The target was an HTH marR-type domain-containing protein from Dehalococcoidia.

Target sequence: MNKTELIQKAVSFQKEINRLIMGYRTEKWLALNITITQLKSLIYIYNKGKASFKDLAGALNVSPPVVTGIVDRLTSQDIIKRIGSTDDRRIQWLTITEKGKKLLNDIRQDSSEEMVKMLEVLSEEDIAALVQGFSALMKNAENSIKGGERLAIATNNRHS

Starting minibinder: PLSPRALANMALDLYMDAQEDVEENKPGYSEEQKEKIIKRADVLFDFAFKEAQKAVKEEKKEQ

Backbone model:
């Protein structure tokens, strides 16, 4: 098999592996049976650390009744919790729970988990070969990115 | 071309990155810049989420 055929196979396999991994990840977070607005709310509260109902309503561009509904649902699932202020009962803060953090972390890291499962069935020899190939690719890609515009300009040969 | 699932995952990552970028605010974005950053990611996420839901639903019908 010549180098061109090897490159074509490598690109094809990478695309297929990515498709499988992305399918598993999407299936997992869509199966959580939450609305997109609920998911956006969770992400917002996570990044803020602590958010008010008003902050959330403004950030999502939704009405206060809609926010109340979202908060009630996420609270009932123990994904967020309300923290009352002892200074002012009118102030309720929203924060993510450990369950909520795990949910977001699972959504973000699920592709790594599925990749680990696929790798675990391989021999140590095959895993070592993958690491060697990826290491070489990473080193050369970093150099090419520092060379910048030359990867974007396909007609120019590199000067050494 | 990107499958609906691949697009949804990319859109989710872009949305999470946009929210982190605005909150970190290292460059010192104006309020208008923050709004544009979030709006672009939000529109894509809405679209990609709906397309992924449709794709999953259609696949279950065929099973």
């Amino acid at each position: 098999m010549n180098k061109t055929e090897l490159i074509q196979k490598a690109v094809s396999f990478q695309k297929e592996i990515n498709r499988l991994i992305m399918g598993y990840r999407t299936e997992k977070w869509l199966a959580l049976n939450i609305t997109i607005t609920q998911l956006k709310s969770l992400i917002y509260i996570y990044n803020k650390g602590k958010a008010s109902f008003k902050d959330l309503a403004g950030a999502l561009n939704v009405s206060p009744p809609v926010v109340t509904g979202i908060v009630d649902r996420l609270t009932s699932q123990d994904i967020i919790k309300r923290i009352g202020s002892t200074d002012d009962r009118r102030i309720q803060w929203l924060t993510i729970t450990e369950k909520g953090k795990k949910l977001l972390n699972d959504i973000r890291q699920d592709s790594s988990e599925e990749m680990v499962k696929m790798l675990e069935v391989l021999s140590e020899e095959d895993i070592a070969a993958l690491v060697q190939g990826f290491s070489a690719l990473m080193k050369n890609a970093e150099n090419s990115i520092k060379g910048g515009e030359r990867l974007a300009i396909a007609t120019n040969n590199r000067h050494s | 071309p990107l499958s609906p699932r691949a697009l949804a995952n990319m859109a989710l990552d872009l949305y999470m990155d946009a929210q982190e970028d605005v909150e970190e605010n290292k460059p010192g974005y104006s309020e208008e810049q923050k709004e544009k950053i979030i709006k672009r990611a939000d529109v894509l996420f809405d679209f990609a989420f709906k397309e992924a839901q449709k794709a999953v639903k259609e696949e279950k019908k065929e099973q």

Every structure here, and every effect of a sequence change, was computed rather than measured.

M16->K yielded a binder predicted to grip the target far less firmly than the starting design, our initial template. The binder's M16, in its first helix, had rested against the target's I43 and R108; with lysine, the complex could not be modelled reliably. A positive charge was probably unwelcome between a hydrophobic side chain and an arginine.

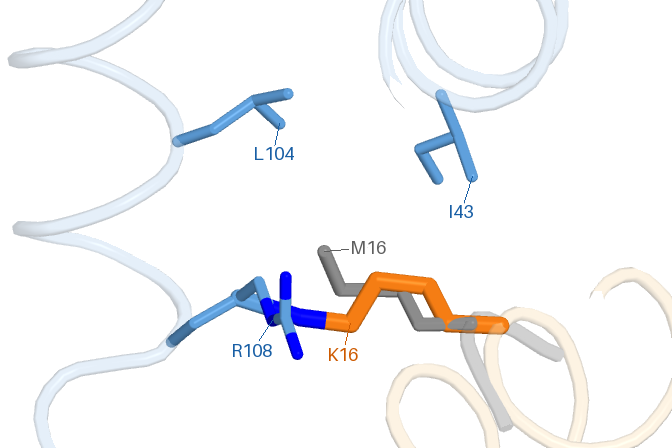
M16->K near the target's I43, L104 and R108, with the old side chain gray, the new one orange and target residues blue. These views use one predicted model apiece and draw its polar contacts as dashes; the description keeps to bonds found in a majority of the models.

Q19->R brought a predicted gain in affinity and became the template. The binder's glutamine had touched only the target's I43. Arginine kept that contact, extended to Y44 and N47, and hydrogen-bonded to the backbone of A59, so its length and polar tip both seemed useful.

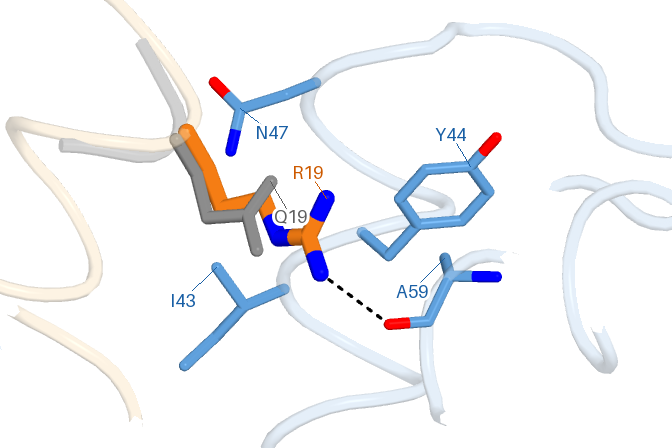
Q19->R with the target's I43, Y44, N47 and A59.

N9->S with M10->I left the modelled hold looser, and the template stayed. Serine lost asparagine's contact with the target's R25 and its hydrogen bonds to W29 and the M22 backbone, while isoleucine newly touched M22. Serine may have been too short, though the two effects could not be separated.

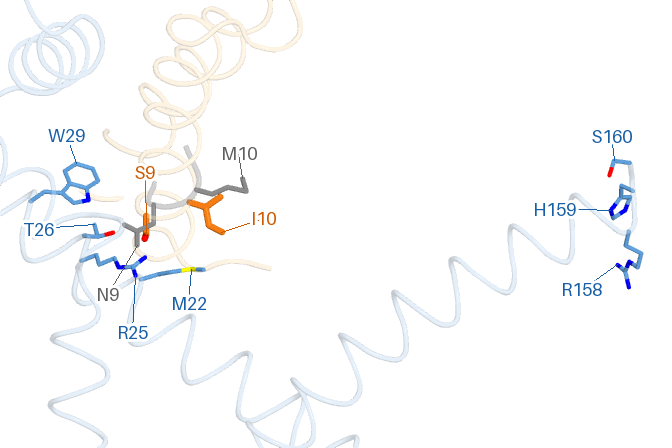
N9->S and M10->I with the target's M22, R25, T26 and W29.

After A6->E and D13->N, predicted binding improved, and we carried both forward. Where alanine had made no steady contact, glutamate lay against the target's R19 and M22 and formed a salt bridge with that arginine. The binder's position 13 traded a salt bridge with the target's R25 for hydrogen bonds to the I107 and Q109 backbone. Either substitution might have been responsible.

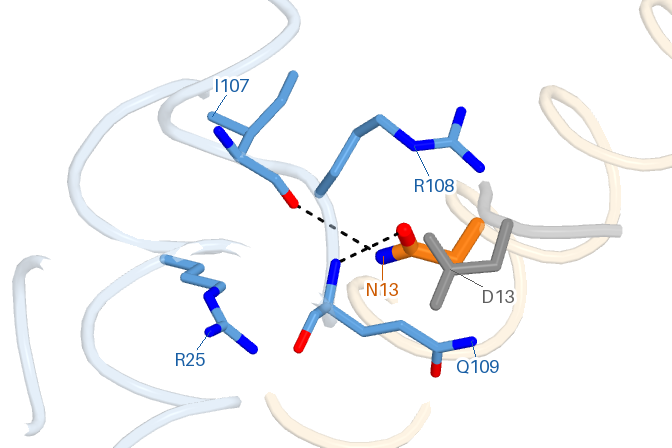
D13->N with the target's R25, I107, R108 and Q109.

N9->Q gave a binder expected to grip about as firmly as the template, which we kept. The longer amide still reached the target's M22, R25 and I107 backbone, and hydrogen-bonded to W29 in place of T26. Meanwhile the binder's N13 lost its bonds to the target backbone, so gains and losses perhaps cancelled.

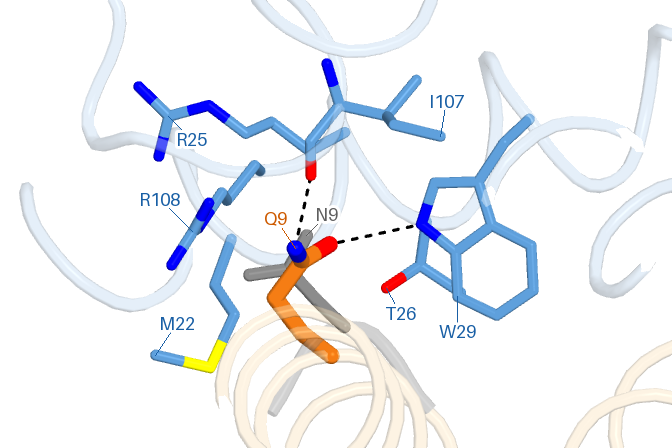
N9->Q with the target's M22, R25, T26, W29 and I107.

For E6->A, the prediction was a loss in affinity, so glutamate stayed. Alanine still touched the target's M22, but the salt bridge to its R19 was gone. This reversal tested one half of the earlier pair alone, and it suggested that the acid was contributing in its own right.

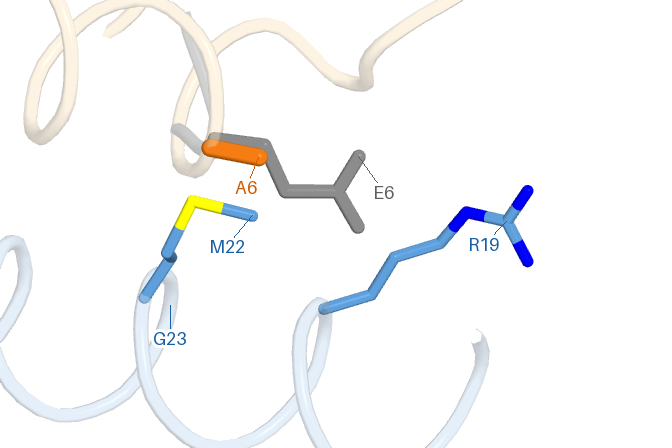
E6->A with the target's R19, M22 and G23.

E23->L loosened the predicted hold sharply and was dropped. The binder's glutamate had lain against the target's N47 and K48, pairing with the lysine's charge; leucine reached only N47. Farther along the helix, the binder's N9 and N13 also lost hydrogen bonds to the target backbone. That salt bridge may therefore have helped seat the whole helix.

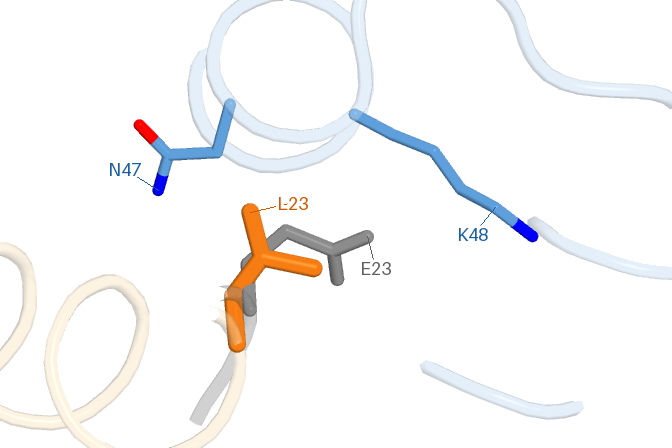
E23->L with the target's N47 and K48.

With N9->F, computed binding was reduced, and asparagine remained. The ring fitted against the target's M22, R25 and Q109, but the hydrogen bonds to T26 and I107 disappeared. Here, a larger nonpolar surface apparently could not replace an amide.

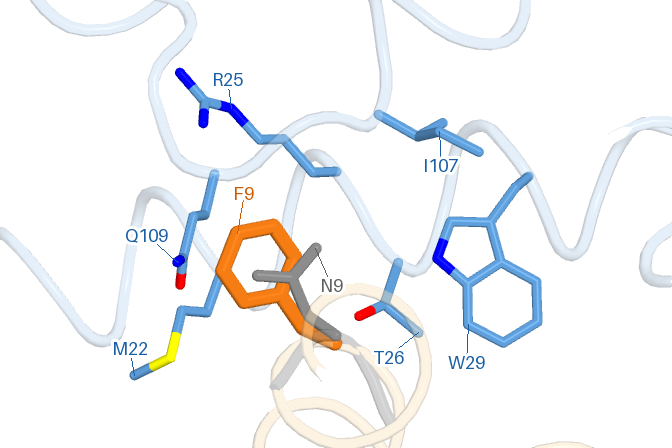
N9->F with the target's M22, R25, T26, I107 and Q109.

M16->Y, E23->M and D42->Q together produced a far weaker predicted grip, and none was kept. In the template, the binder's M16 nestled among the target's I43, L104 and R108, while E23 paired with K48 and D42, on the second helix, with K40. The variant had no dependable placement to inspect. Removing two acids or introducing a bulky ring could each have hurt.

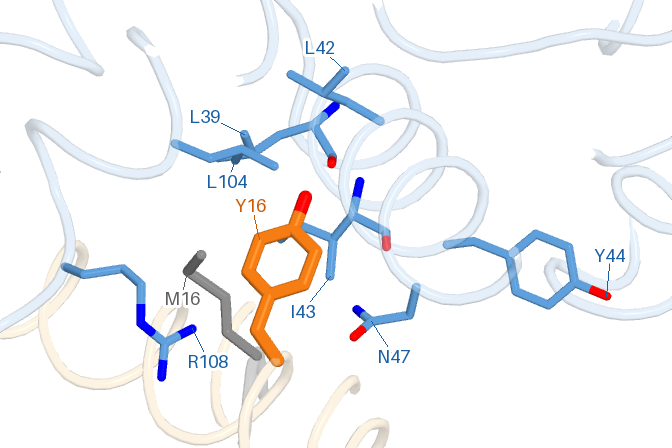
M16->Y, laid onto the earlier design's pose, with the target's L39, I43, L104 and R108.

The design carrying E6->F and M10->Y showed a loss in modelled affinity and was set aside. Phenylalanine touched the target's M22 but, like alanine, gave up the salt bridge to its R19. Tyrosine found no steady partner where methionine had grazed M22, and the binder's N9 and N13 lost hydrogen bonds. The missing acid was a plausible cause, though not isolated here.

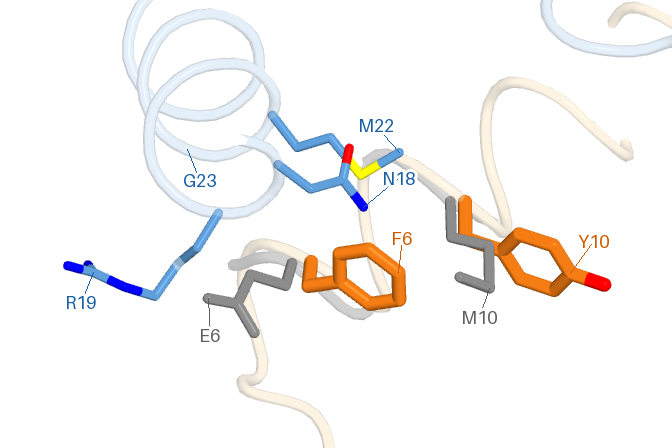
E6->F and M10->Y with the target's N18, R19, M22 and G23.

N9->K, F45->Q and A52->M left the predicted hold far looser, so the template stood. The binder's F45 had covered the target's I36, L39 and K40, and A52 had just brushed T26 and L30. No reliable complex emerged. We could suspect the lost aromatic ring, a lysine near the target's R25, or crowding by methionine, but could not choose among them.

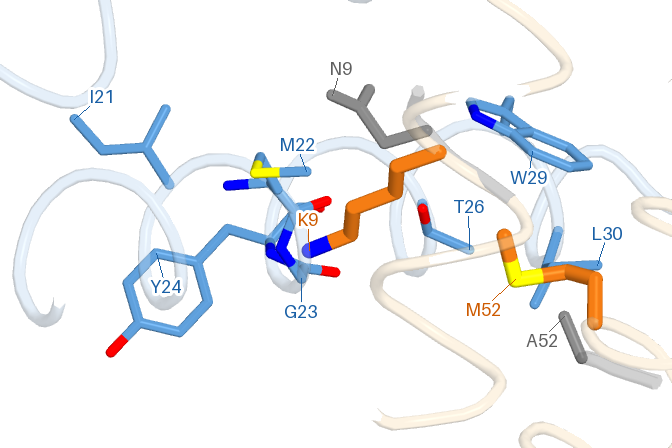
N9->K and A52->M, laid onto the earlier design's pose, with the target's M22, T26, W29 and L30.

Following R5->L, N9->Q and L14->A, predicted binding improved, and this design became the template. Leucine kept arginine's backbone hydrogen bond with the target's T26 and leaned on E27 instead of G23. Glutamine retained asparagine's partners and added a hydrogen bond to W29, while the binder's position 14 had no steady contact before or after. Since N9->Q alone had made little difference, the gain presumably needed at least one of its companions; the contacts did not show which.

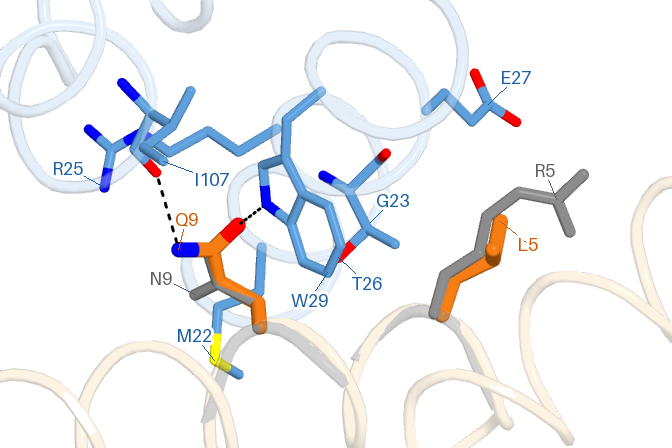
N9->Q and R5->L with the target's M22, G23, T26, E27, W29 and I107.

A8->L made a binder predicted to grip less firmly, and alanine stayed. Alanine had touched the target's W29, and leucine reached T26 and L30 as well. Yet the binder's L2, L5 and Q9 lost contact with the target's R19, E27 and R25, respectively. The extra bulk may have nudged this end of the helix out of position.

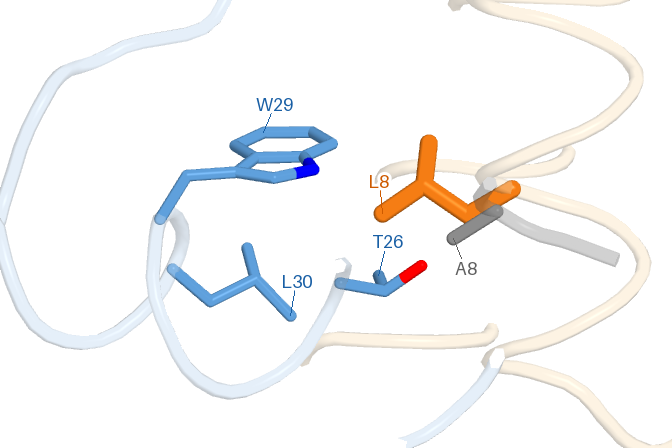
A8->L with the target's T26, W29 and L30.

Q33->E with Q53->K brought essentially no change in predicted affinity and was not adopted. Both sat on the binder's second helix. Position 33 had no steady target contact with either side chain, and lysine at 53 settled against the target's L30, which glutamine had only skimmed. Both positions seemed peripheral.

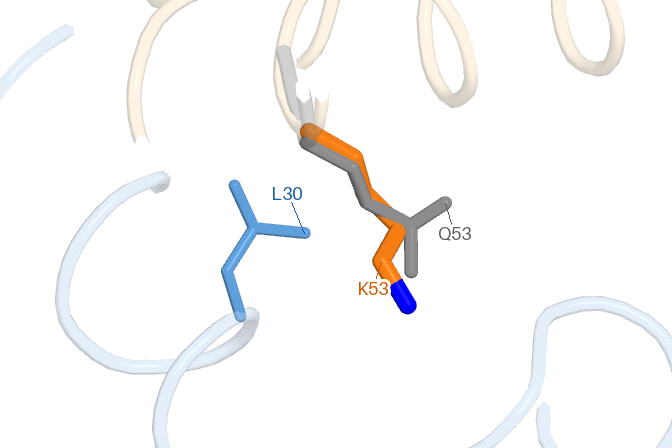
Q53->K with the target's L30.

D17->L loosened the computed hold, and we kept aspartate. It had formed a salt bridge with the target's R108, whereas leucine made no steady contact. The acid apparently mattered even though the binder's E20 paired with the same arginine.

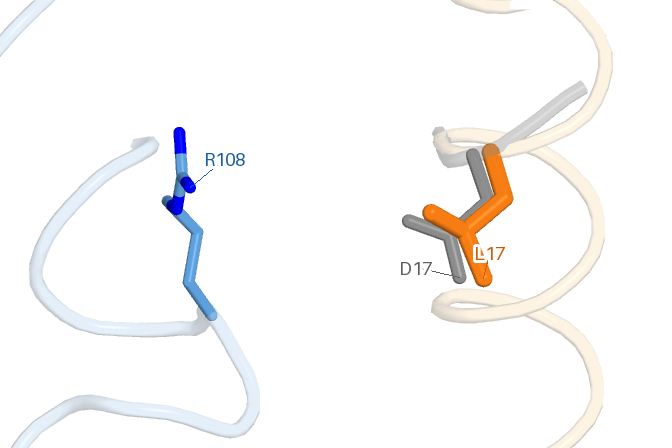
D17->L with the target's R108.

After E6->A and Q9->S, predicted binding was reduced, and neither was retained. Alanine touched the target's R19 and M22 but could form no salt bridge. Serine kept M22 and the backbone bond with T26, but lost R25 and the hydrogen bonds to W29 and I107. E6->A had already been unfavorable alone, so serine's share remained uncertain.

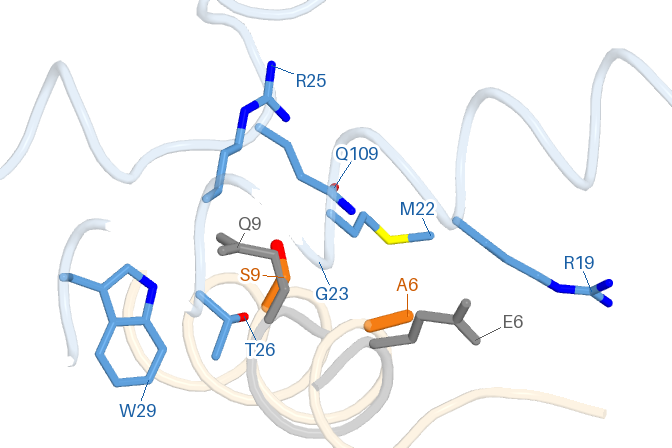
Q9->S and E6->A with the target's R19, M22, R25, T26 and W29.

The best design overall was thus the template carrying R5->L, A6->E, N9->Q, D13->N, L14->A and Q19->R. Its interface was modelled with confidence, and it was predicted to bind far better than the starting design.

Final sequence: PLSPLELAQMALNAYMDAREDVEENKPGYSEEQKEKIIKRADVLFDFAFKEAQKAVKEEKKEQ

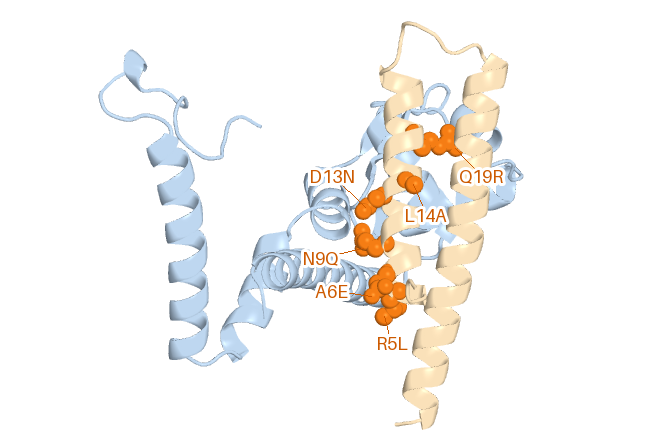
The whole final complex, with the target pale blue, the binder pale orange and side chains that differ from the start as orange spheres.

So what did this target want? The predictions favored acids facing its basic residues: the binder's E6 against the target's R19, D17 against R108 and especially E23 against K48. The binder's E20 likewise paired with R108, and D42 and D46 with K40, though these were never tested individually. Between the charges, the favored designs kept a flexible, nonpolar M16 beside the target's I43 and L104, and a small A8 against its W29. The binder's L12, Y15, F45 and F49 supplied further packing around the target's W29, I36, K40 and I43, support that was inferred mainly from the structures. Binder position 9 did best with an amide, asparagine or glutamine, and position 19 with an arginine long enough to reach the target's A59 backbone.

The predictions disfavored lysine at binder position 16, leucine's bulk at 8, an aromatic ring at 9, and nonpolar replacements for the acids at 6, 17 and 23. Touching more of the target was not enough when it came at the cost of well-placed contacts.